A single tyrosine on a helix of the target, a type 11 methyltransferase from Thermosipho, was touched by four residues of the starting nanobody.

Target sequence: MKAYEYYNKIANIYDQMYEDKRWIALRKAVKFYIRNTLQGIRGKVLDIGTGTGYWIEFFLKEGFQVFALEPSENILNVAREKYKDKVVYFCSTIEEFEFNEKFEVLNLQGDVLSYVDDLDIVMNKLKKMIKPGGYLFATVDSYYYMKHLVKRYGSLEEYKIFEKTHVTTVGSQYGVFKSHCFTIEDIYSLERYGFKVLEIRGCGNSDDFETEVKNSNFVENSEHIYFSMLKL

Starting nanobody: EVQLVESGGGLVQPGGSLRLSCTTSTSIFRKNPMGWYRQAPGKQRELVASISTSGRTDYADSMKGRFTISRDNARNTVFLEMNNLTTEDTAVYYCNAEIPLSRGKAYLYWGQGTQVTVSS

Backbone model:
């Protein structure tokens, strides 16, 4: 199944997934990194894979005009009820999304780029939707963390496929979907779409903000990787 | 390297019963949800039953009333008791463990499977 179909099935517990201390610390750290990069820049943001709208509140407070894209109607309806007409909403996958405006910021949190069907198609859309001098912010699943799990628990064949493709299967009793788990090299390869990588940070390692930020250089021990890019 | 070892499969007549077991040598069993899945020829692998670390069970609709999942944490073993078997229950049965990841997902770790054949 596709990732958005999986999360639509568990929509009733979606926000509960983010209540643990590691997620609270991760989100607080990512807000800190984004704010430091933006330094008061304002404009239009597209929040891609907005979920129940956690990042909407952040960008509204930073003074942005917020556009929210979420393929899961049940999950998006939670965001609609919170923010109502303060935000422009789209219920679509990024692959199917069509829009003629350009944004100062593209925000892809919650591992969105790990779950897309075709990264090349998506990146070609993203490069057209972002203004020169604009920023892309993302968090993705880590190759380095997942490698340890696949090596320890997977078959030799499964591990060889993972090493070659950087793709594995995740999920639960509610279904399974693919995740592209990024290396540092995979992130730098995105520069071929007209971007410059600014920051790469490991995240999801710690229960508190200060330790999370302090340890962000240890990308190879992190369940997630945050990165930022400038559109050239 | 961790292994899930299934046993108890075999040939059984329609209306018969089987008990599957899945054992591991590690504490992974006690820390993680466990489950049974099956794959019939030409079909996708499907959930049969799952059991949480606290003993909460969940069953696929077609299995209700016929199959029972249970766990013995002291022996690192999960069981599937299958009753009133039909030819449609013929499949390879896989034990799995869910190794938690963030955002309500897990890495799914599989055993090698045990064949169940229901035939007269």
């Amino acid at each position: 199944m596709k990732a958005y179909e999986y999360y639509n099935k568990i929509a009733n517990i979606y926000d509960q997934m983010y209540e643990d201390k590691r997620w609270i610390a991760l989100r607080k750290a990512v807000k800190f990194y984004i704010r430091n990069t933006l330094q008061g820049i304002r404009g239009k943001v597209l929040d891609i894979g907005t979920g129940t709208g956690y990042w909407i509140e952040f960008f509204l407070k930073e003074g942005f005009q917020v556009f929210a894209l979420e393929p899961s109607e049940n999950i998006l309806n939670v965001a609609r009820e919170k923010y109502k007409d303060k935000v422009v909403y789209f219920c679509s996958t990024i692959e199917e999304f069509e829009f003629n405006e350009k944004f100062e910021v593209l925000n892809l949190q919650g591992d969105v780029l790990s779950y897309v069907d075709d990264l090349d198609i998506v990146m070609n859309k993203l490069k057209k939707m972002i203004k020169p001098g604009g920023y892309l912010f993302a968090t993705v699943d880590s190759y380095y963390y997942m490698k340890h799990l696949v090596k320890r628990y997977g078959s030799l064949e499964e591990y060889k496929i993972f090493e070659k493709t950087h793709v594995t299967t995740v999920g639960s009793q509610y279904g399974v979907f693919k995740s592209h788990c990024f290396t540092i090299e995979d992130i730098y390869s995105l520069e071929r779409y007209g971007f410059k990588v600014l920051e790469i940070r490991g995240c999801g390692n710690s229960d508190d903000f200060e330790t999370e930020v302090k340890n962000s250089n240890f990308v190879e021990n992190s369940e997630h990787i945050y990165f930022s890019m400038l559109k050239l | 390297e961790v292994q899930l070892v299934e046993s108890g499969g075999g040939l059984v007549q329609p209306g018969g019963s089987l008990r599957l077991s899945c054992t591991t040598s590690t504490s992974i069993f006690r820390k993680n949800p466990m489950g049974w899945y099956r794959q019939a020829p030409g079909k996708q692998r499907e959930l049969v039953a799952s059991i949480s670390t606290s003993g909460r069970t969940d069953y696929a609709d077609s299995m209700k009333g016929r199959f029972t999942i249970s766990r013995d944490n002291a022996r690192n073993t999960v069981f599937l008791e299958m009753n009133n078997l039909t030819t449609e229950d013929t499949a390879v049965y896989y034990c799995n463990a869910e190794i938690p990841l963030s955002r309500g997902k897990a890495y799914l770790y599989w055993g090698q499977g045990t064949q169940v054949t229901v035939s007269s």

All structures and binding outcomes here came from computation, not measurement. Numbering runs sequentially along each chain rather than by an antibody scheme.

That tyrosine, Tyr153, met the binder's Val2, Ile28, Ile99 and Tyr109. Most other contacts came from CDR3, whose Arg103 hydrogen-bonded to the target's Tyr7, Tyr14, Tyr18 and Tyr115. Each variant made one change to the binder and was compared with the parent, the best design up to that point.

P100S, in CDR3, improved predicted affinity over the parent. Neither proline nor serine held a steady contact with the target, so contacts do not explain the gain, although removing the proline ring may have relaxed the loop. The change was carried forward.

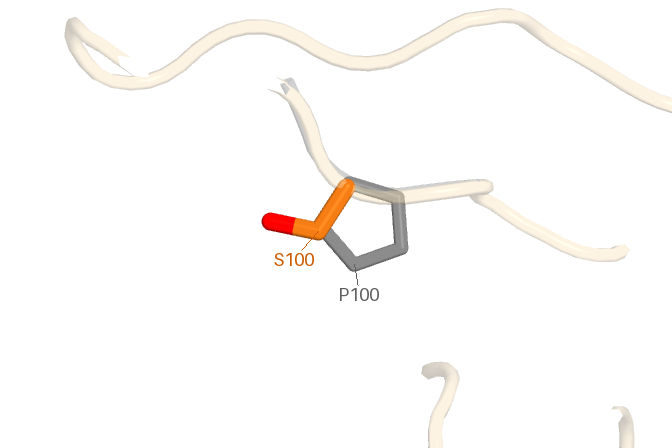
P100S, with no target residue near enough to draw; close-ups show the old side chain in gray, the new in orange and target residues in blue. Each close-up shows one of several predicted models, with close polar atoms joined by dashes; some don't hold up in repeat predictions, and the text doesn't count them.

The outcome of L101F was a large loss of predicted binding. This CDR3 leucine had rested against the target's Tyr145, Met146 and Val170. Phenylalanine yielded no reliable pose, so a poor fit of its larger, rigid ring is only a guess.

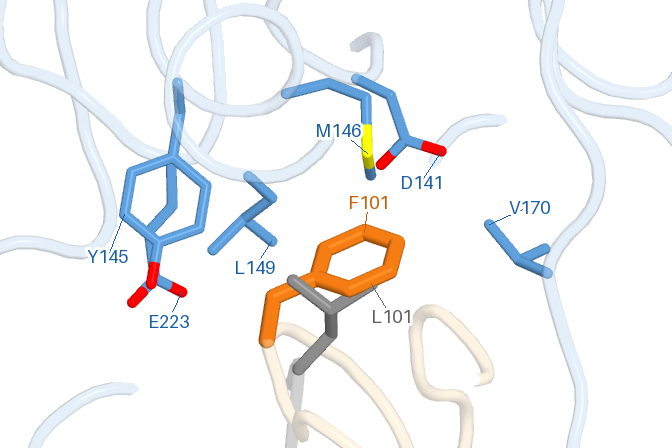
L101F with target Tyr145, Met146, Leu149 and Val170.

Computationally, the binder carrying K105S bound less well than the parent. The CDR3 lysine had formed salt bridges with the target's Asp111 and Asp141 and a hydrogen bond with Tyr115. Serine lost all three and merely lay against Tyr6, Gly171 and Phe177, probably leaving the two acids without a compensating charge.

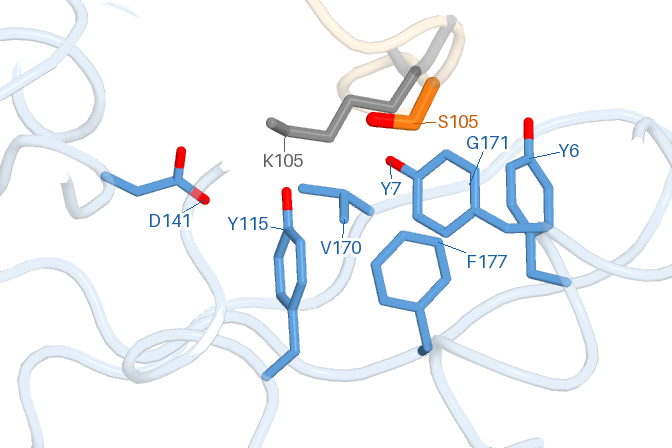
K105S with target Tyr115, Asp141, Val170 and Phe177.

Predicted affinity declined sharply with S50E, in CDR2. Glutamate hydrogen-bonded to the target's Gln173 as serine had, but the binder's Leu47 and Glu98 lost their contacts with that residue. The longer, charged side chain seemingly unsettled its neighbors.

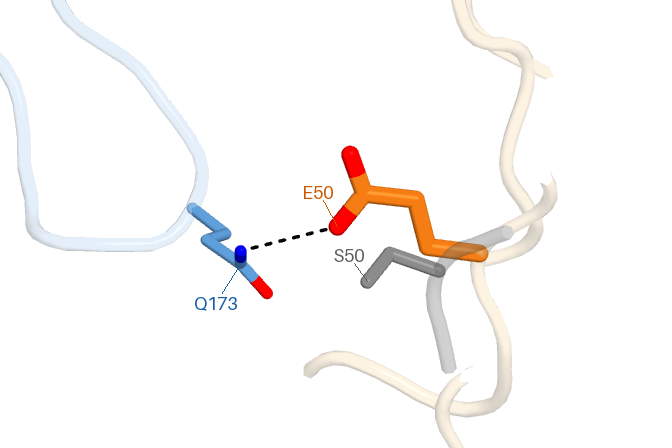
S50E with target Gln173.

Y107M resulted in a loss of modelled binding. The CDR3 tyrosine had lain against the target's Leu149, Val150 and Tyr153 and hydrogen-bonded to Glu158. Methionine kept the first two and added Met146, while the binder's Ser50 and Glu98 lost their bonds to Gln173. A flexible chain apparently substituted poorly for the ring.

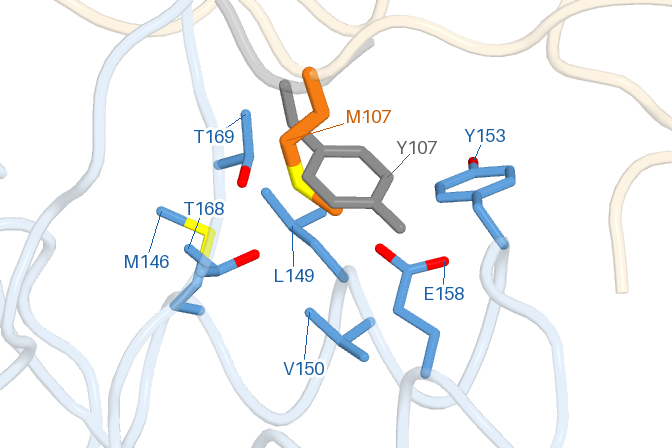
Y107M with target Met146, Leu149, Val150, Tyr153 and Glu158.

The binder carrying L101A was computed to bind far more weakly than the parent. Alanine kept none of leucine's contacts, and the binder's adjacent Ser102 lost its hydrogen bonds to the target's Glu223. A methyl group was probably too small to seat this part of the loop.

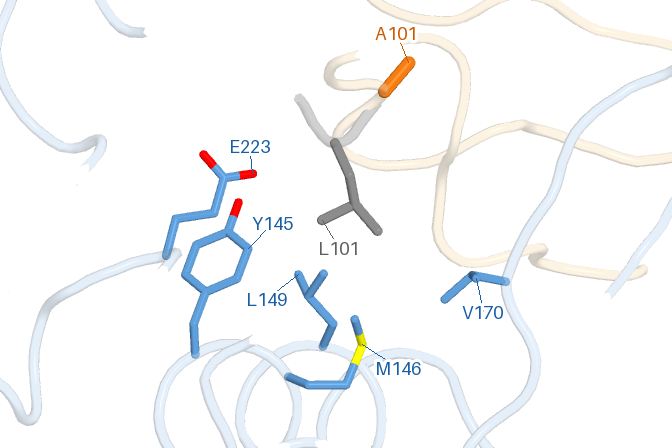
L101A with target Tyr145, Met146, Val170 and Glu223.

With Y107V, predicted affinity fell steeply. Valine touched only the target's Leu149, giving up Val150, Tyr153 and the bond to Glu158. Though hydrophobic, it seems to have been too short to span the helix surface.

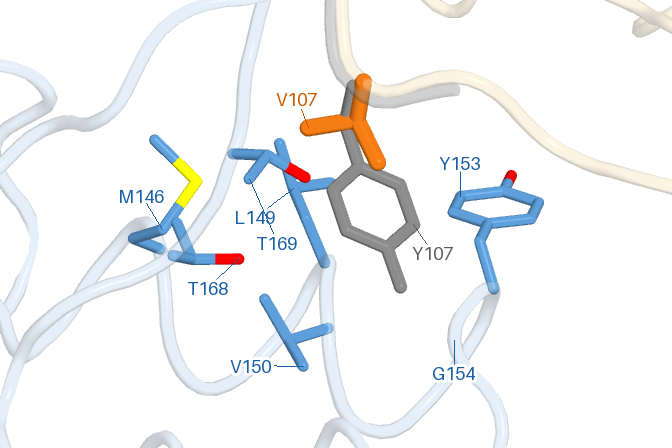
Y107V with target Leu149, Val150 and Tyr153.

The outcome of P33I, in CDR1, was a gain in predicted binding. Neither residue touched the target steadily, so the effect was presumably indirect. The binder's Leu101 gained contacts with the target's Leu149 and Glu223, and its Tyr107 reached Gly154 while losing the bond to Glu158. This variant, carrying P100S+P33I, became the parent.

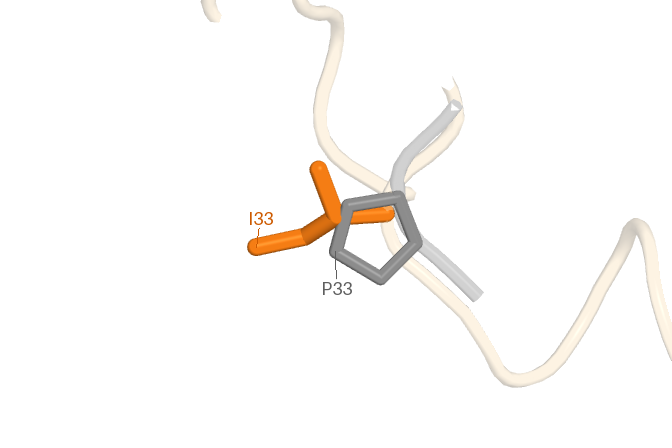
P33I, with no target residue near enough to draw.

In the model, I28V bound less favorably than the parent. The CDR1 isoleucine had packed against the target's Tyr153, which valine, one carbon smaller, only grazed. The binder's Val2 made contact with that ring, but evidently did not compensate.

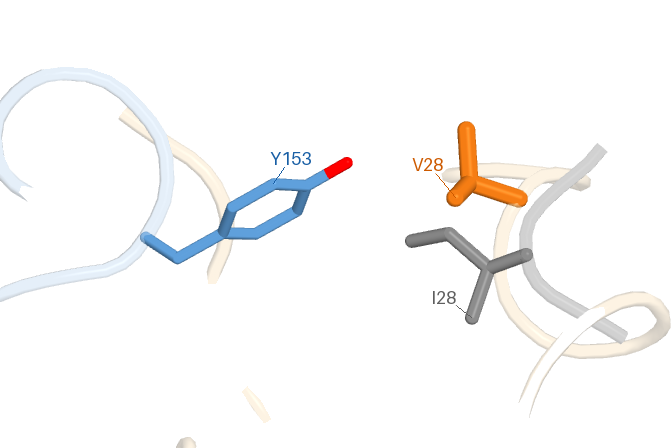
I28V with target Tyr153.

G104E brought a large decline in predicted affinity. Glutamate kept the CDR3 glycine's backbone bond to the target's Tyr6 and added contacts with Tyr7, Met17, Tyr18 and Trp23. However, it placed a negative charge near Asp111, and the binder's Leu101 and Ser102 let go of Glu223. Repulsion and a disturbed loop probably outweighed the added packing.

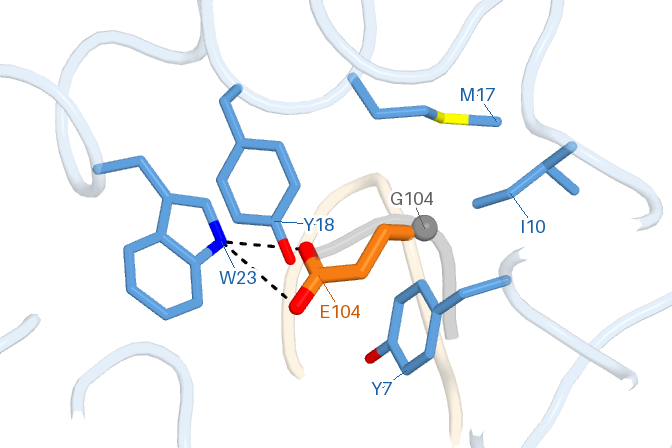
G104E with target Tyr7, Met17, Tyr18 and Trp23.

The result of L101N was a heavy loss of computed binding. Leucine had covered the target's Tyr145, Met146, Leu149 and Glu223, whereas asparagine only brushed Arg22, and the binder's Ser102 again lost Glu223. Asparagine is near leucine in size, which suggests that its polar amide did not suit this largely hydrophobic patch.

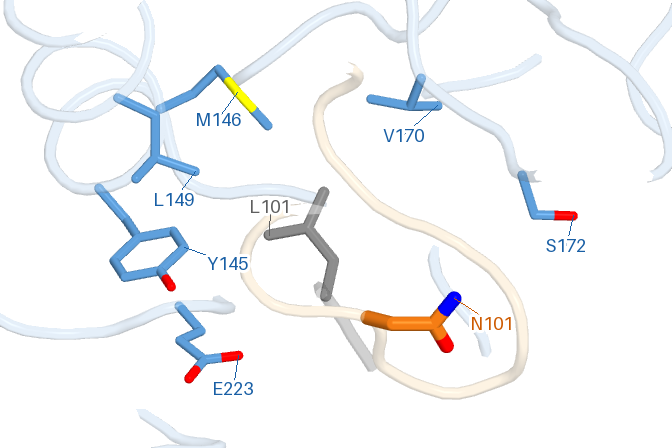
L101N with target Tyr145, Met146, Leu149 and Glu223.

Computationally, Y107F bound about as well as the parent. Both rings lay against the target's Val150, Tyr153 and Gly154. The hydroxyl had no hydrogen bond to the target in this parent, which may explain why it was dispensable. The parent kept its tyrosine.

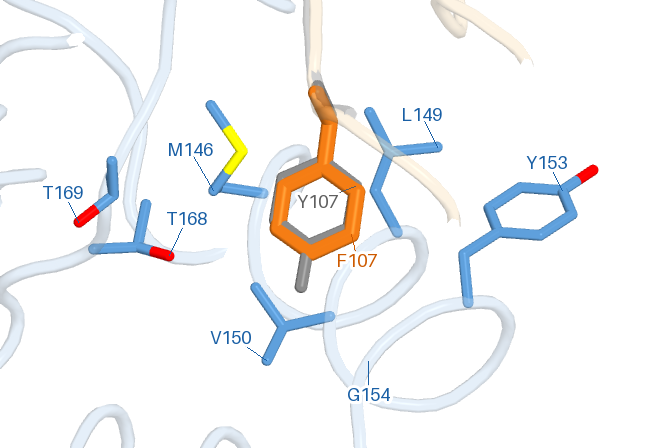
Y107F with target Val150, Tyr153 and Gly154.

Predicted affinity declined with Y107W. Tryptophan kept tyrosine's contacts, added the target's Met146 and hydrogen-bonded to Thr168. Meanwhile the binder's Ile99 lost Tyr153, and its Leu101 lost Leu149 and Glu223, suggesting that the larger ring gained its contacts at its neighbors' expense.

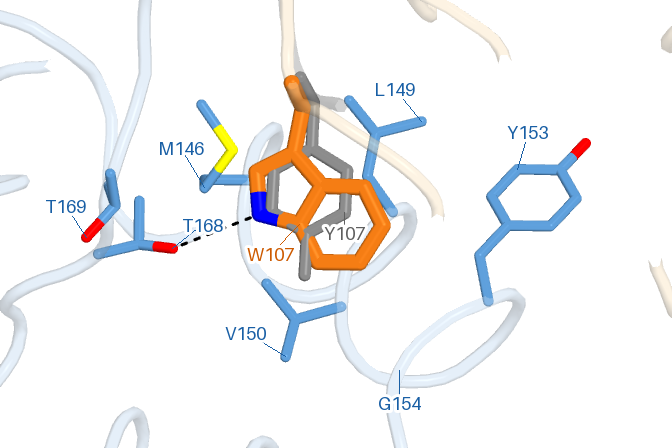
Y107W with target Met146, Val150, Tyr153, Gly154 and Thr168.

S50Y produced a large loss of modelled binding. Tyrosine leaned on the target's Gln173 instead of hydrogen-bonding to it, and the binder's Asp58 lost its own bond to that glutamine. The ring was probably too bulky for this polar cluster.

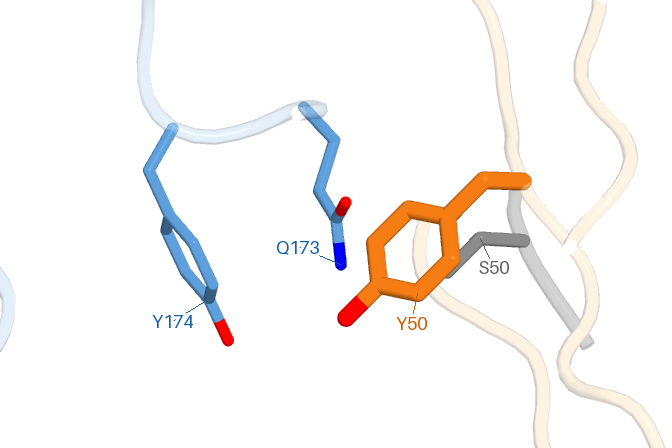
S50Y with target Gln173 and Tyr174.

The binder carrying I28P was predicted to bind less well than the parent. Like valine, proline made only glancing contact with the target's Tyr153, and the binder's Leu101 again lost Leu149. Both results suggest that isoleucine's reach mattered.

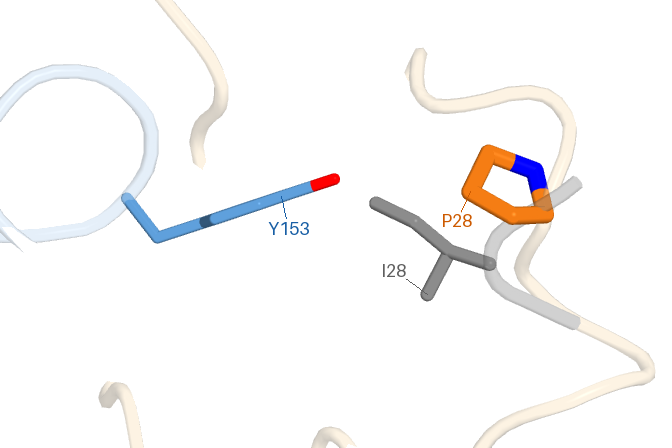
I28P with target Tyr153.

E98Y, in CDR3, lowered predicted affinity. Glutamate had touched the target's Ser172 and hydrogen-bonded to the backbone of Gln173. Tyrosine lay against both without making that bond, and the binder's Ser50 lost Gln173 as its Ile28 lost Tyr153. Packing apparently could not replace the polar links.

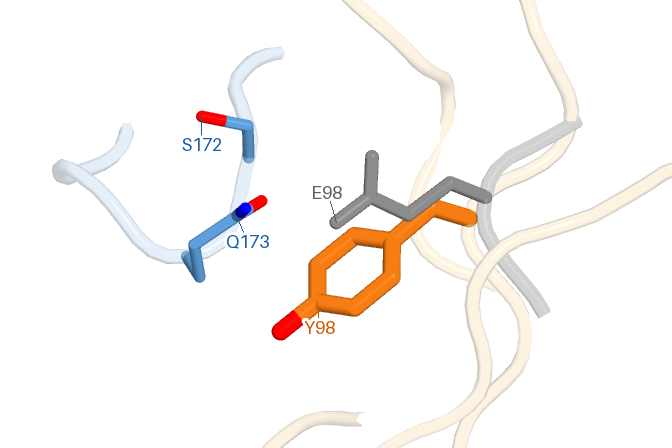
E98Y with target Ser172 and Gln173.

The outcome of S50E, now on the parent containing Ile33, was a loss of predicted binding, though a smaller one than before. Glutamate kept serine's hydrogen bond to the target's Gln173 and also packed against it, but the binder's Leu101 lost Leu149 and its Tyr107 lost Gly154. The longer side chain may have shifted how the binder sat.

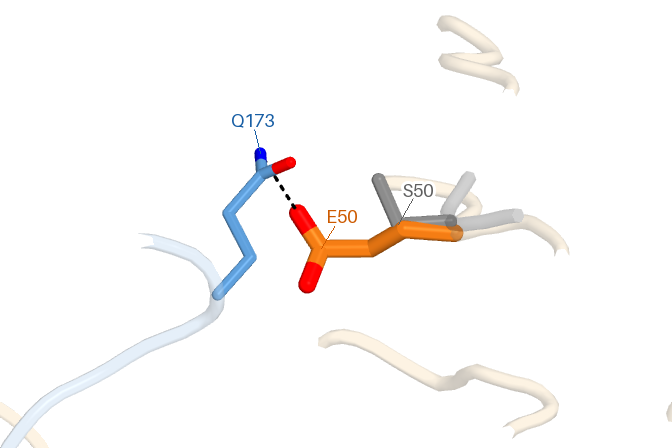
S50E with target Gln173.

The best design overall was P100S+P33I, predicted to bind far better than the start, with a confidently modelled interface.

Final nanobody: EVQLVESGGGLVQPGGSLRLSCTTSTSIFRKNIMGWYRQAPGKQRELVASISTSGRTDYADSMKGRFTISRDNARNTVFLEMNNLTTEDTAVYYCNAEISLSRGKAYLYWGQGTQVTVSS

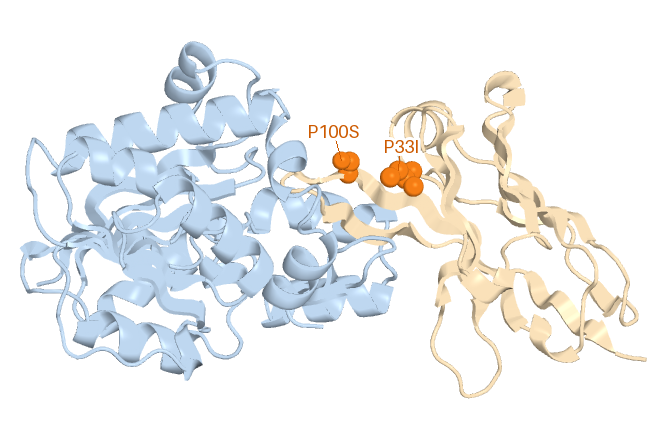
The final complex, with the target in pale blue, the binder in pale orange and the side chains that differ from the start as orange spheres.

Taken together, the predictions favored a binder that met the target's Asp111 and Asp141 with a long, positive side chain, Lys105, and kept glycine rather than an acid at position 104. The binder's Arg103, among the target's tyrosines, and Ser102, bonded to Glu223 and His224, also carried the interface, though neither was varied.

Along the target helix from Tyr145 to Tyr153, the predictions favored closely fitted hydrophobic groups: leucine at binder position 101, isoleucine at 28, and tyrosine or phenylalanine at 107. Around the target's Gln173, they favored a small polar serine at binder position 50 and a hydrogen-bonding glutamate at 98. They disfavored shortening the hydrophobic side chains, making position 101 polar, or adding bulk at 50, 98, 101 or 107, even when it brought new contacts. Both predicted gains came from replacing prolines, at 33 and 100, that had no steady contact with the target.